The starting design was a 73-residue minibinder, modelled with its third strand lying along a strand of the target, a SiaC family regulatory phosphoprotein domain-containing protein from Gammaproteobacteria. All structures and binding outcomes described here were computed, not measured.

Target sequence: MLNKTSAFLDETREQTIHISVQLNYFNSSSTKMLFSLFDRLNLAAEEGNTVVLDWHHDIDDETILEFGLELAEDFPAIEFHAHAIES

Starting design: RKVSRTLIIEGKKNGKIRFRLVVEATLEEDGGSTTLTIKIRLSVEPDVDFDADAVVERILDLIAEVRRLAASQ

Predicted complex (target, then binder):
């Protein structure tokens, strides 16, 4: 009778997953890492969770911002928010 | 109710940090709501490669650990 997995799902509390990311730079390794992680998070969002991404970039670093926008485009189930950091 | 754990991975050469990843996973239960917060900070020099698949697995293990600890209370 007591199935902890089934009972948890039947009580239907959507999980909120809040991701905050800050990079100084990105390369092929960091790109692969983030795409792989966000692929898993986008799937979670499609399964009924709320997934929010806060993407942090220096206000003058348009390259980091553009990378975050590419992630948002590729993973549309994730709610994307850009946060400019003043240096 | 709040459970938090931190993962730190550093790459060093000659005493100098060339790669540093800090991930903090926090699971908080408040009333009937559960929130998982993941904070990722990465500092990497342009020419430094790291094993992306291995790092993702460690991040997922961190999240699983936080979930297990929260469930054990």
């Amino acid at each position: 009778m007591l199935n902890k997995t089934s009972a948890f799902l039947d009580e239907t509390r959507e999980q909120t997953i809040h991701i905050s990311v800050q990079l100084n730079y990105f390369n092929s390794s960091s790109t692969k890492m983030l795409f792989s992680l966000f692929d898993r998070l986008n799937l979670a969002a499609e399964e009924g969770n709320t997934v929010v991404l806060d993407w942090h970039h220096d206000i003058d670093d348009e390259t980091i911002l553009e990378f975050g926008l590419e992630l948002a485009e590729d993973f549309p189930a994730i709610e994307f928010h850009a946060h400019a950091i003043e240096s | 109710r709040k459970v938090s754990r931190t993962l730190i991975i550093e790459g060093k050469k000659n005493g100098k940090i060339r790669f540093r990843l800090v991930v903090e996973a926090t699971l908080e239960e408040d009333g009937g709501s559960t929130t998982l917060t993941i904070k990722i900070r990465l500092s990497v020099e342009p020419d430094v490669d790291f094993d992306a698949d291995a790092v993702v697995e460690r991040i997922l293990d961190l999240i699983a650990e936080v979930r297990r600890l929260a469930a054990s209370q």

Binder residues T34, L36, I38, I40 and L42 formed backbone hydrogen bonds with the target from T16 to N24. The end of this strand and the following loop met target Y25, N27, S29 and S30, while the binder helix rested against target K32 and M33. Each mutant was compared with its parent sequence, the best design up to that point.

For R1P with S33R, the predicted verdict on binding was favorable, and both substitutions were carried forward. Binder position 1, in the first strand, had no stable target contact before or after, and position 33, in the third, lost a glancing one with target R13. The contacts did not explain the gain.

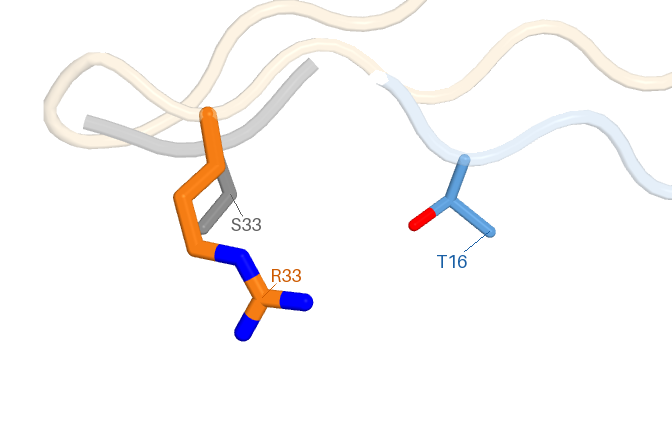
Binder substitution S33R near target T16, with the old side chain gray, the new one orange and the target blue. Each close-up shows one of several predicted models, with close polar atoms joined by dashes; the text goes by what most predictions agree on, which may be fewer bonds.

D49N drew a computed call of no difference and was not kept. The loop aspartate had only grazed target S28 and S29, and asparagine brushed these and N27 just as lightly, suggesting that the charge contributed little.

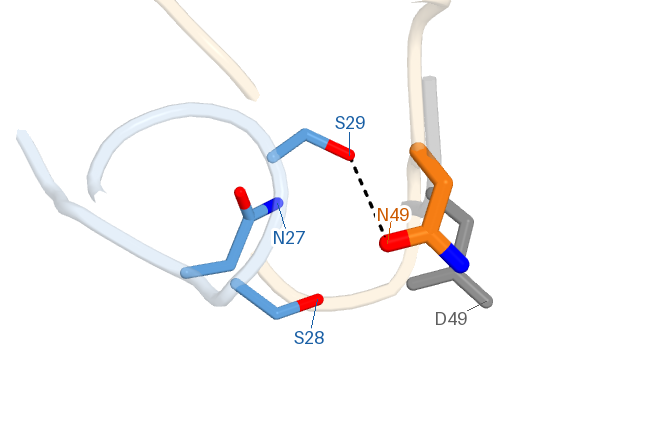
Binder substitution D49N beside target N27, S28 and S29.

The mutant combining L42R and P46E was expected to bind far more weakly than the parent sequence. Arginine preserved the strand pairing but traded leucine's nonpolar contact with target L23 for contact with Y25 and hydrogen bonds to N27 and S30. In the loop, glutamate lost proline's contact with target Y25, and although binder D47 engaged that ring, S43 and V44 lost their hydrogen bonds to target N24. The new polar contacts apparently could not replace the original fit, though either substitution could have been responsible.

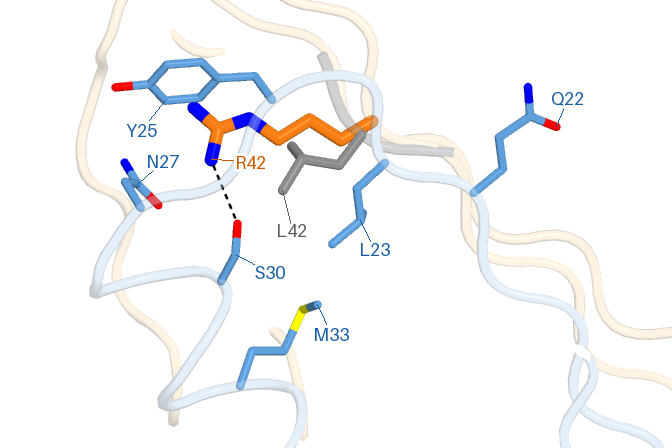
Binder substitution L42R among target L23, Y25, N27 and S30.

As a variant of the parent sequence, V44Q was a stronger predicted binder, and it was adopted. At the end of the pairing strand, glutamine retained valine's backbone hydrogen bond to target N24 and its contact with Y25, while adding a hydrogen bond to S30. Binder D49 also gained hydrogen bonds to target N27 and S29, and binder I38 met target F8. Glutamine plausibly suited the site because its methylene groups could lie against a ring while its amide reached a polar partner.

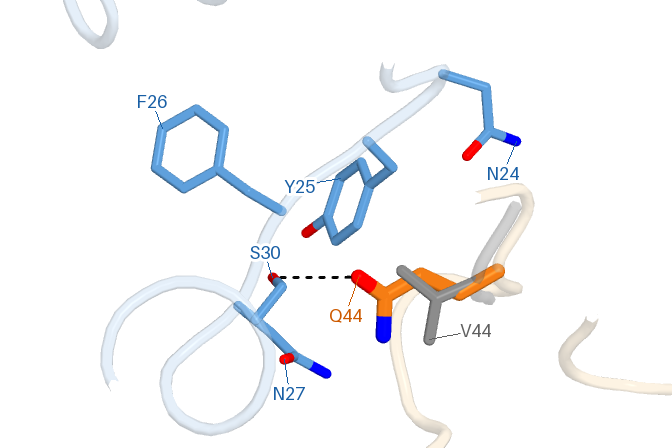
Binder substitution V44Q with target N24, Y25 and S30.

Modelling K39D suggested unchanged binding, and the parent sequence stood. Lysine and aspartate alike only skimmed target S20 from this strand position, which probably explained why charge reversal was tolerated.

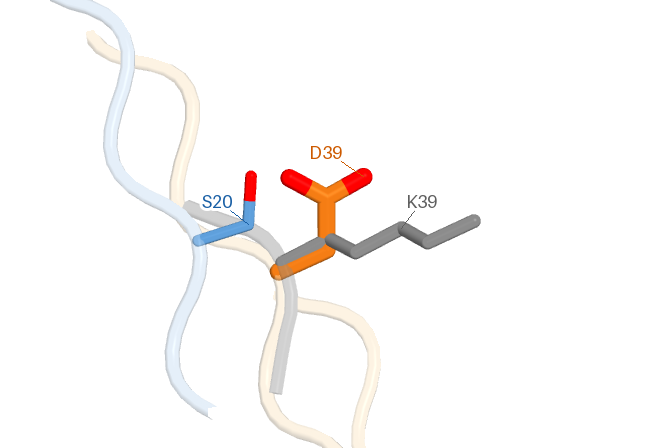
Binder substitution K39D next to target S20.

Looking at Q44N with A52L, the computed verdict was strongly unfavorable. Asparagine, a methylene shorter than glutamine, formed hydrogen bonds with target N27 and S30 but lost the Y25 contact and the backbone bond to N24. Binder F50 also lost its backbone bond to target S29. In the helix, leucine touched target K32 and M33 as alanine had. The contacts pointed toward the shorter amide as the cause, but added bulk at position 52 could not be excluded.

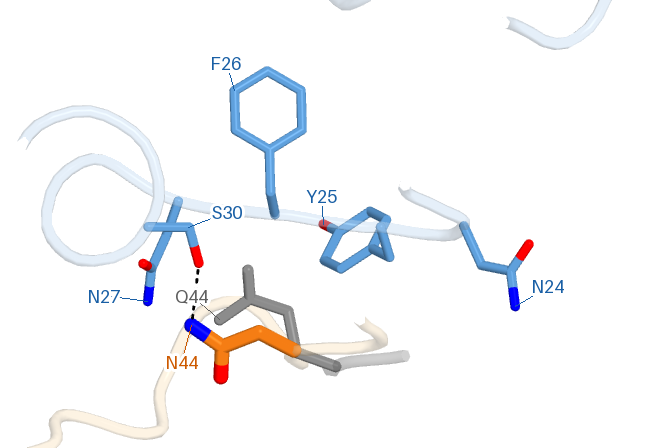
Binder substitution Q44N with target N24, Y25, N27 and S30.

For D53H, the predicted call was no difference, so aspartate stayed. Histidine gave up the helix's salt bridge to target K32 without finding a lasting partner, implying that this ion pair was dispensable.

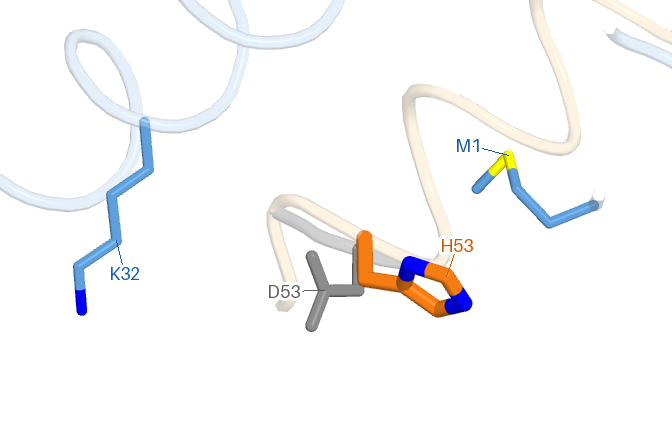
Binder substitution D53H near target M1 and K32.

The I40D mutant was predicted to show much weaker binding than the parent sequence. Isoleucine had lain against target V21 in the middle of the strand, its backbone paired with S20 and Q22. Aspartate instead contacted target L23 and bonded to the backbone of N24 and Y25. The whole binder shifted, and its L36 lost hold of target T16 and I17. The cost of burying a charge at a nonpolar site probably drove this rearrangement.

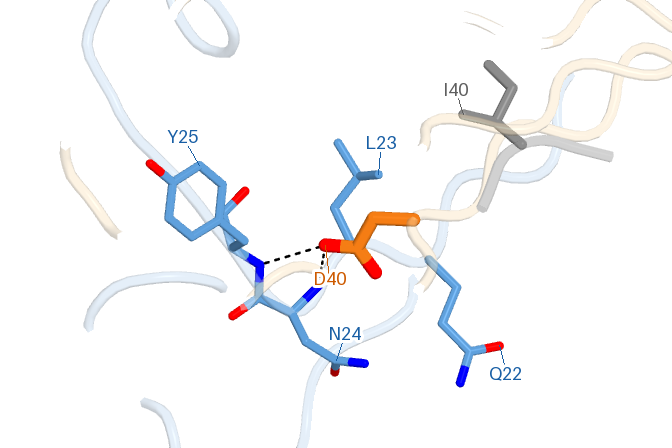
Binder substitution I40D near target Q22 to Y25, with the old binder superimposed on the new pose.

Relative to the parent sequence, R41L was modelled as an equally effective binder and was set aside. Both side chains leaned on target Q22 from the pairing strand, a contact that seemed not to need a positive charge.

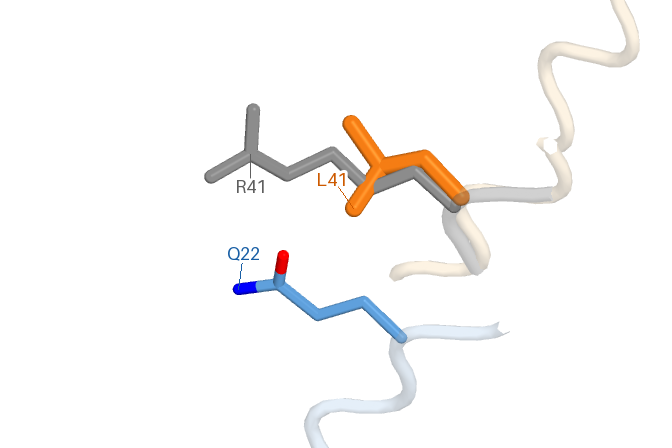
Binder substitution R41L beside target Q22.

Computation on V56N suggested unaltered binding, and valine remained. This helix residue had touched target M33 and L37, whereas asparagine kept only M33 and added a hydrogen bond to its backbone. That bond may have offset the lost nonpolar contact.

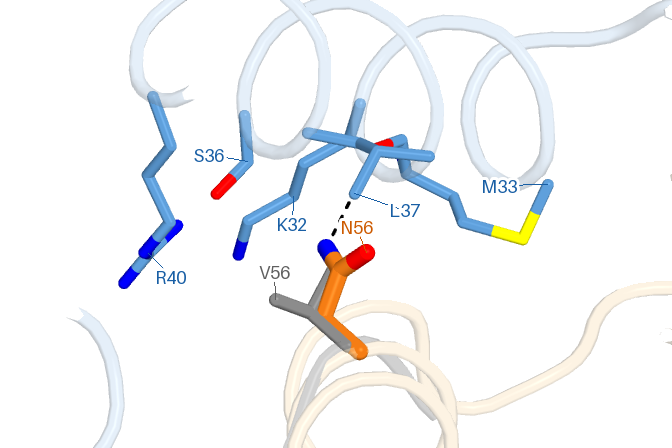
Binder substitution V56N facing target M33, S36 and L37.

For D53E, the predicted verdict was neutral, leaving the parent sequence in place. The longer glutamate preserved the salt bridge and also rested against target K32, consistent with this helix position having little influence.

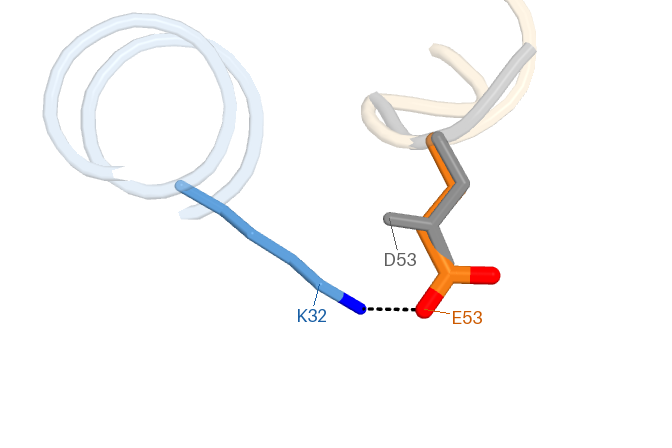
Binder substitution D53E opposite target K32.

R67Y received a computed call of no difference and was not adopted. Late in the helix, arginine had formed hydrogen bonds with target Q15 and the backbone of A7 and F8. Tyrosine kept the Q15 bond and lay against target F8 and T12, apparently an even exchange of polar for aromatic contact.

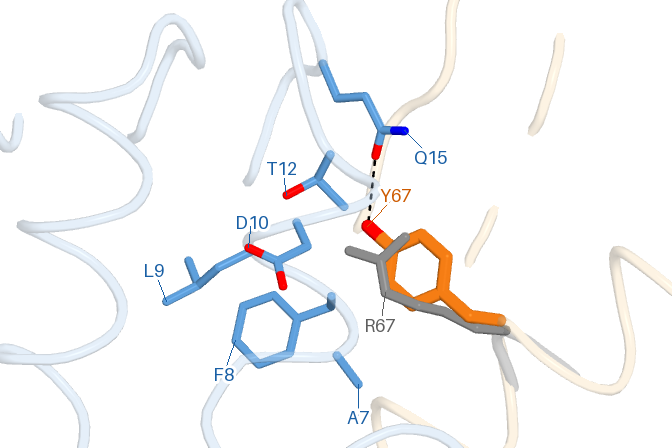
Binder substitution R67Y among target A7, F8, T12 and Q15.

The mutant carrying F50Y and D53S was expected to bind on par with the parent sequence, which was retained. In the loop, tyrosine kept phenylalanine's contacts with target S29 and S30 and added a hydrogen bond to the S30 backbone, but lost M33. Serine removed the salt bridge to target K32. The bond from binder Q44 to target S30 also disappeared, a caution against crediting it alone for the earlier benefit of glutamine.

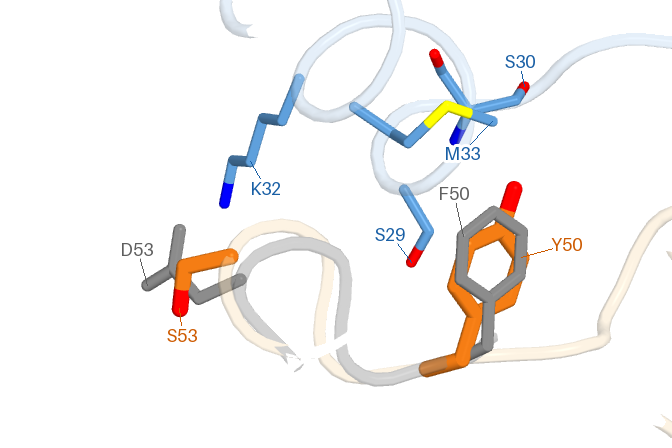
Binder substitutions F50Y and D53S with target S29, S30, K32 and M33.

As a variant of the parent sequence, D49L was an equally good predicted binder and was not kept. Leucine could not make the hydrogen bonds that aspartate now formed with target N27 and S29, and merely brushed that surface. Those loop bonds therefore appeared to add little.

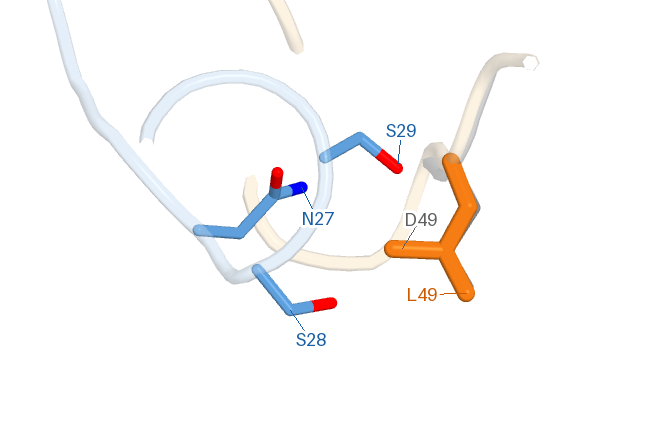
Binder substitution D49L beside target N27, S28 and S29.

Modelling L36Q with Q44L suggested poorer binding. Both strand positions kept their backbone hydrogen bonds, but glutamine at 36 lost the nonpolar contact with target I17. Leucine at 44 touched target Y25 and N27 but had no polar group for S30. Either mismatch in polarity could have contributed, and the mutant did not separate them.

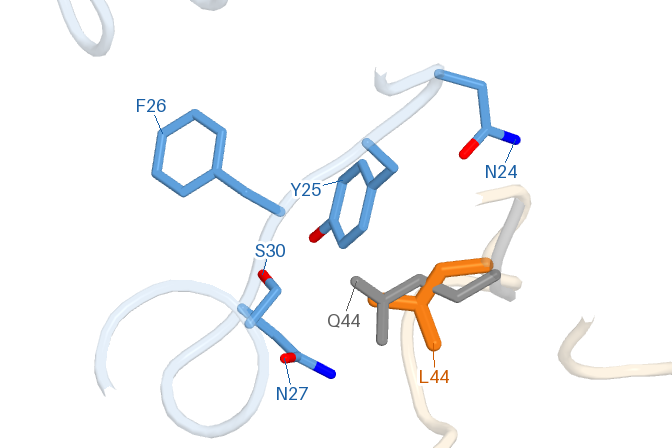
Binder substitution Q44L with target Y25, N27 and S30.

Looking at T34S, the computed verdict was neutral, and threonine stayed. Near the start of the strand, serine exchanged contact with target Q15 for R13, kept the backbone pairing with T16 and extended it to E14. Binder E29 gained a salt bridge to target R13 but approached the like-charged D10, so the effects may have cancelled.

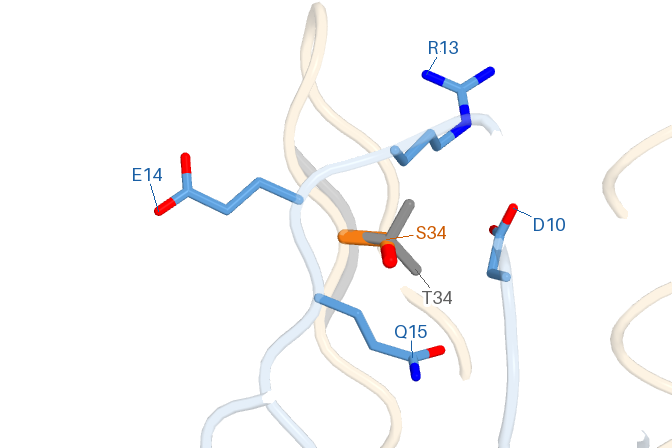
Binder substitution T34S near target D10, R13, E14 and Q15.

The mutant with I40W and R41L was predicted to bind more weakly than the parent sequence. Tryptophan maintained the strand pairing and the contact with target V21, and reached further to target M33, L34 and L37, while leucine still touched Q22. Because R41L alone had been neutral, tryptophan was the likelier cause. Its large ring may have crowded the space beside the target helix.

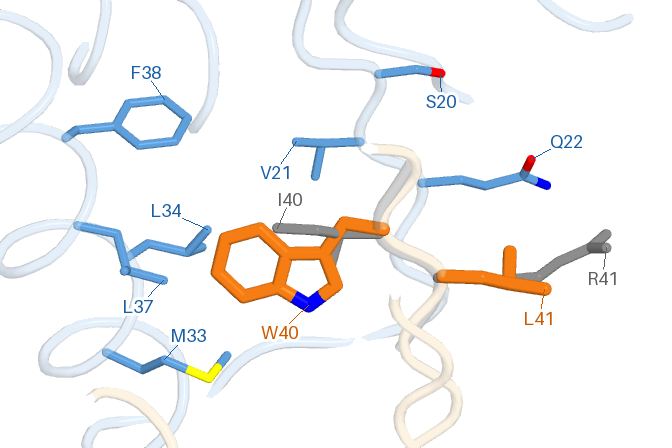
Binder substitutions I40W and R41L with target V21, Q22, M33, L34 and L37.

Set against the parent sequence, V55T with L60F was modelled as an equally effective binder, and neither helix substitution was kept. Threonine, similar in shape to valine, stayed against target M33. Phenylalanine retained leucine's contact with target R40 but exchanged A7 and F8 for L37, seemingly redistributing the helix contacts without improving them.

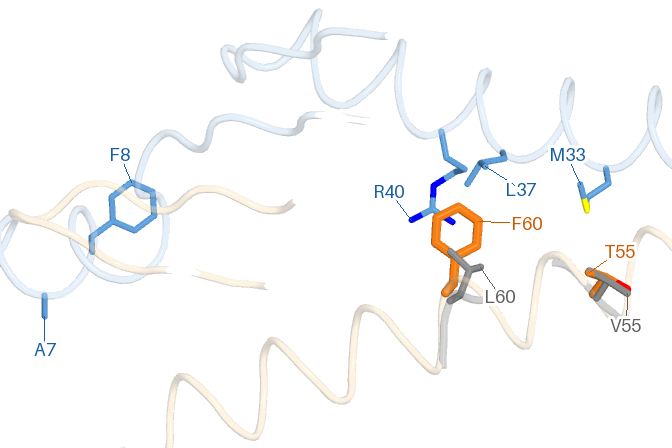
Binder substitutions V55T and L60F with target A7, F8, M33, L37 and R40.

The best design overall thus carried R1P, S33R and V44Q. It was predicted to bind better than the starting design, and its interface was modelled with confidence.

Final design: PKVSRTLIIEGKKNGKIRFRLVVEATLEEDGGRTTLTIKIRLSQEPDVDFDADAVVERILDLIAEVRRLAASQ

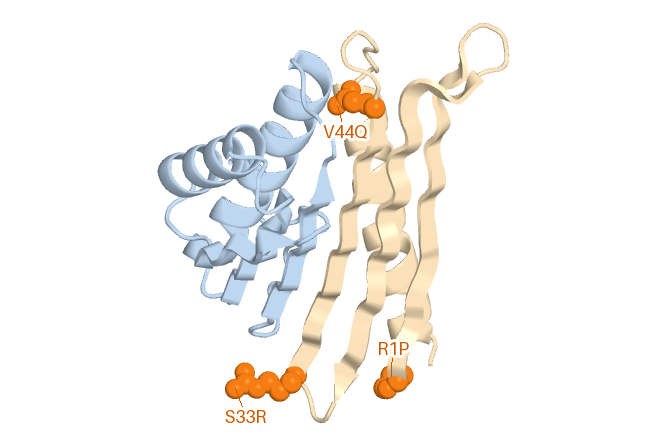
The final complex, with the target pale blue, the binder pale orange and the side chains of R1P, S33R and V44Q as orange spheres.

Taken together, the predictions favored a binder strand paired with target T16 to N24, with aliphatic side chains at binder positions 36, 38, 40 and 42 meeting target I17, I19, V21 and L23. The evidence was clearest at 40, where aspartate was very damaging and tryptophan probably too large. Polar replacements at 36 and 42 fared poorly but came only in double mutants, and 38 was never varied. At 44, the predictions favored glutamine, which could touch target Y25 while reaching S30. They also favored P1 and R33 as a pair, for no evident structural reason.

The binder's loop and helix covered target F8, M33 and L37 with largely nonpolar side chains, but tolerated the substitutions tried at 49, 50, 53, 55, 56, 60 and 67, as the strand did at 34, 39 and 41. What the predictions argued against was charge or excess bulk in the strand's nonpolar row, and new polar contacts gained at the expense of the existing fit around target L23, N24 and Y25.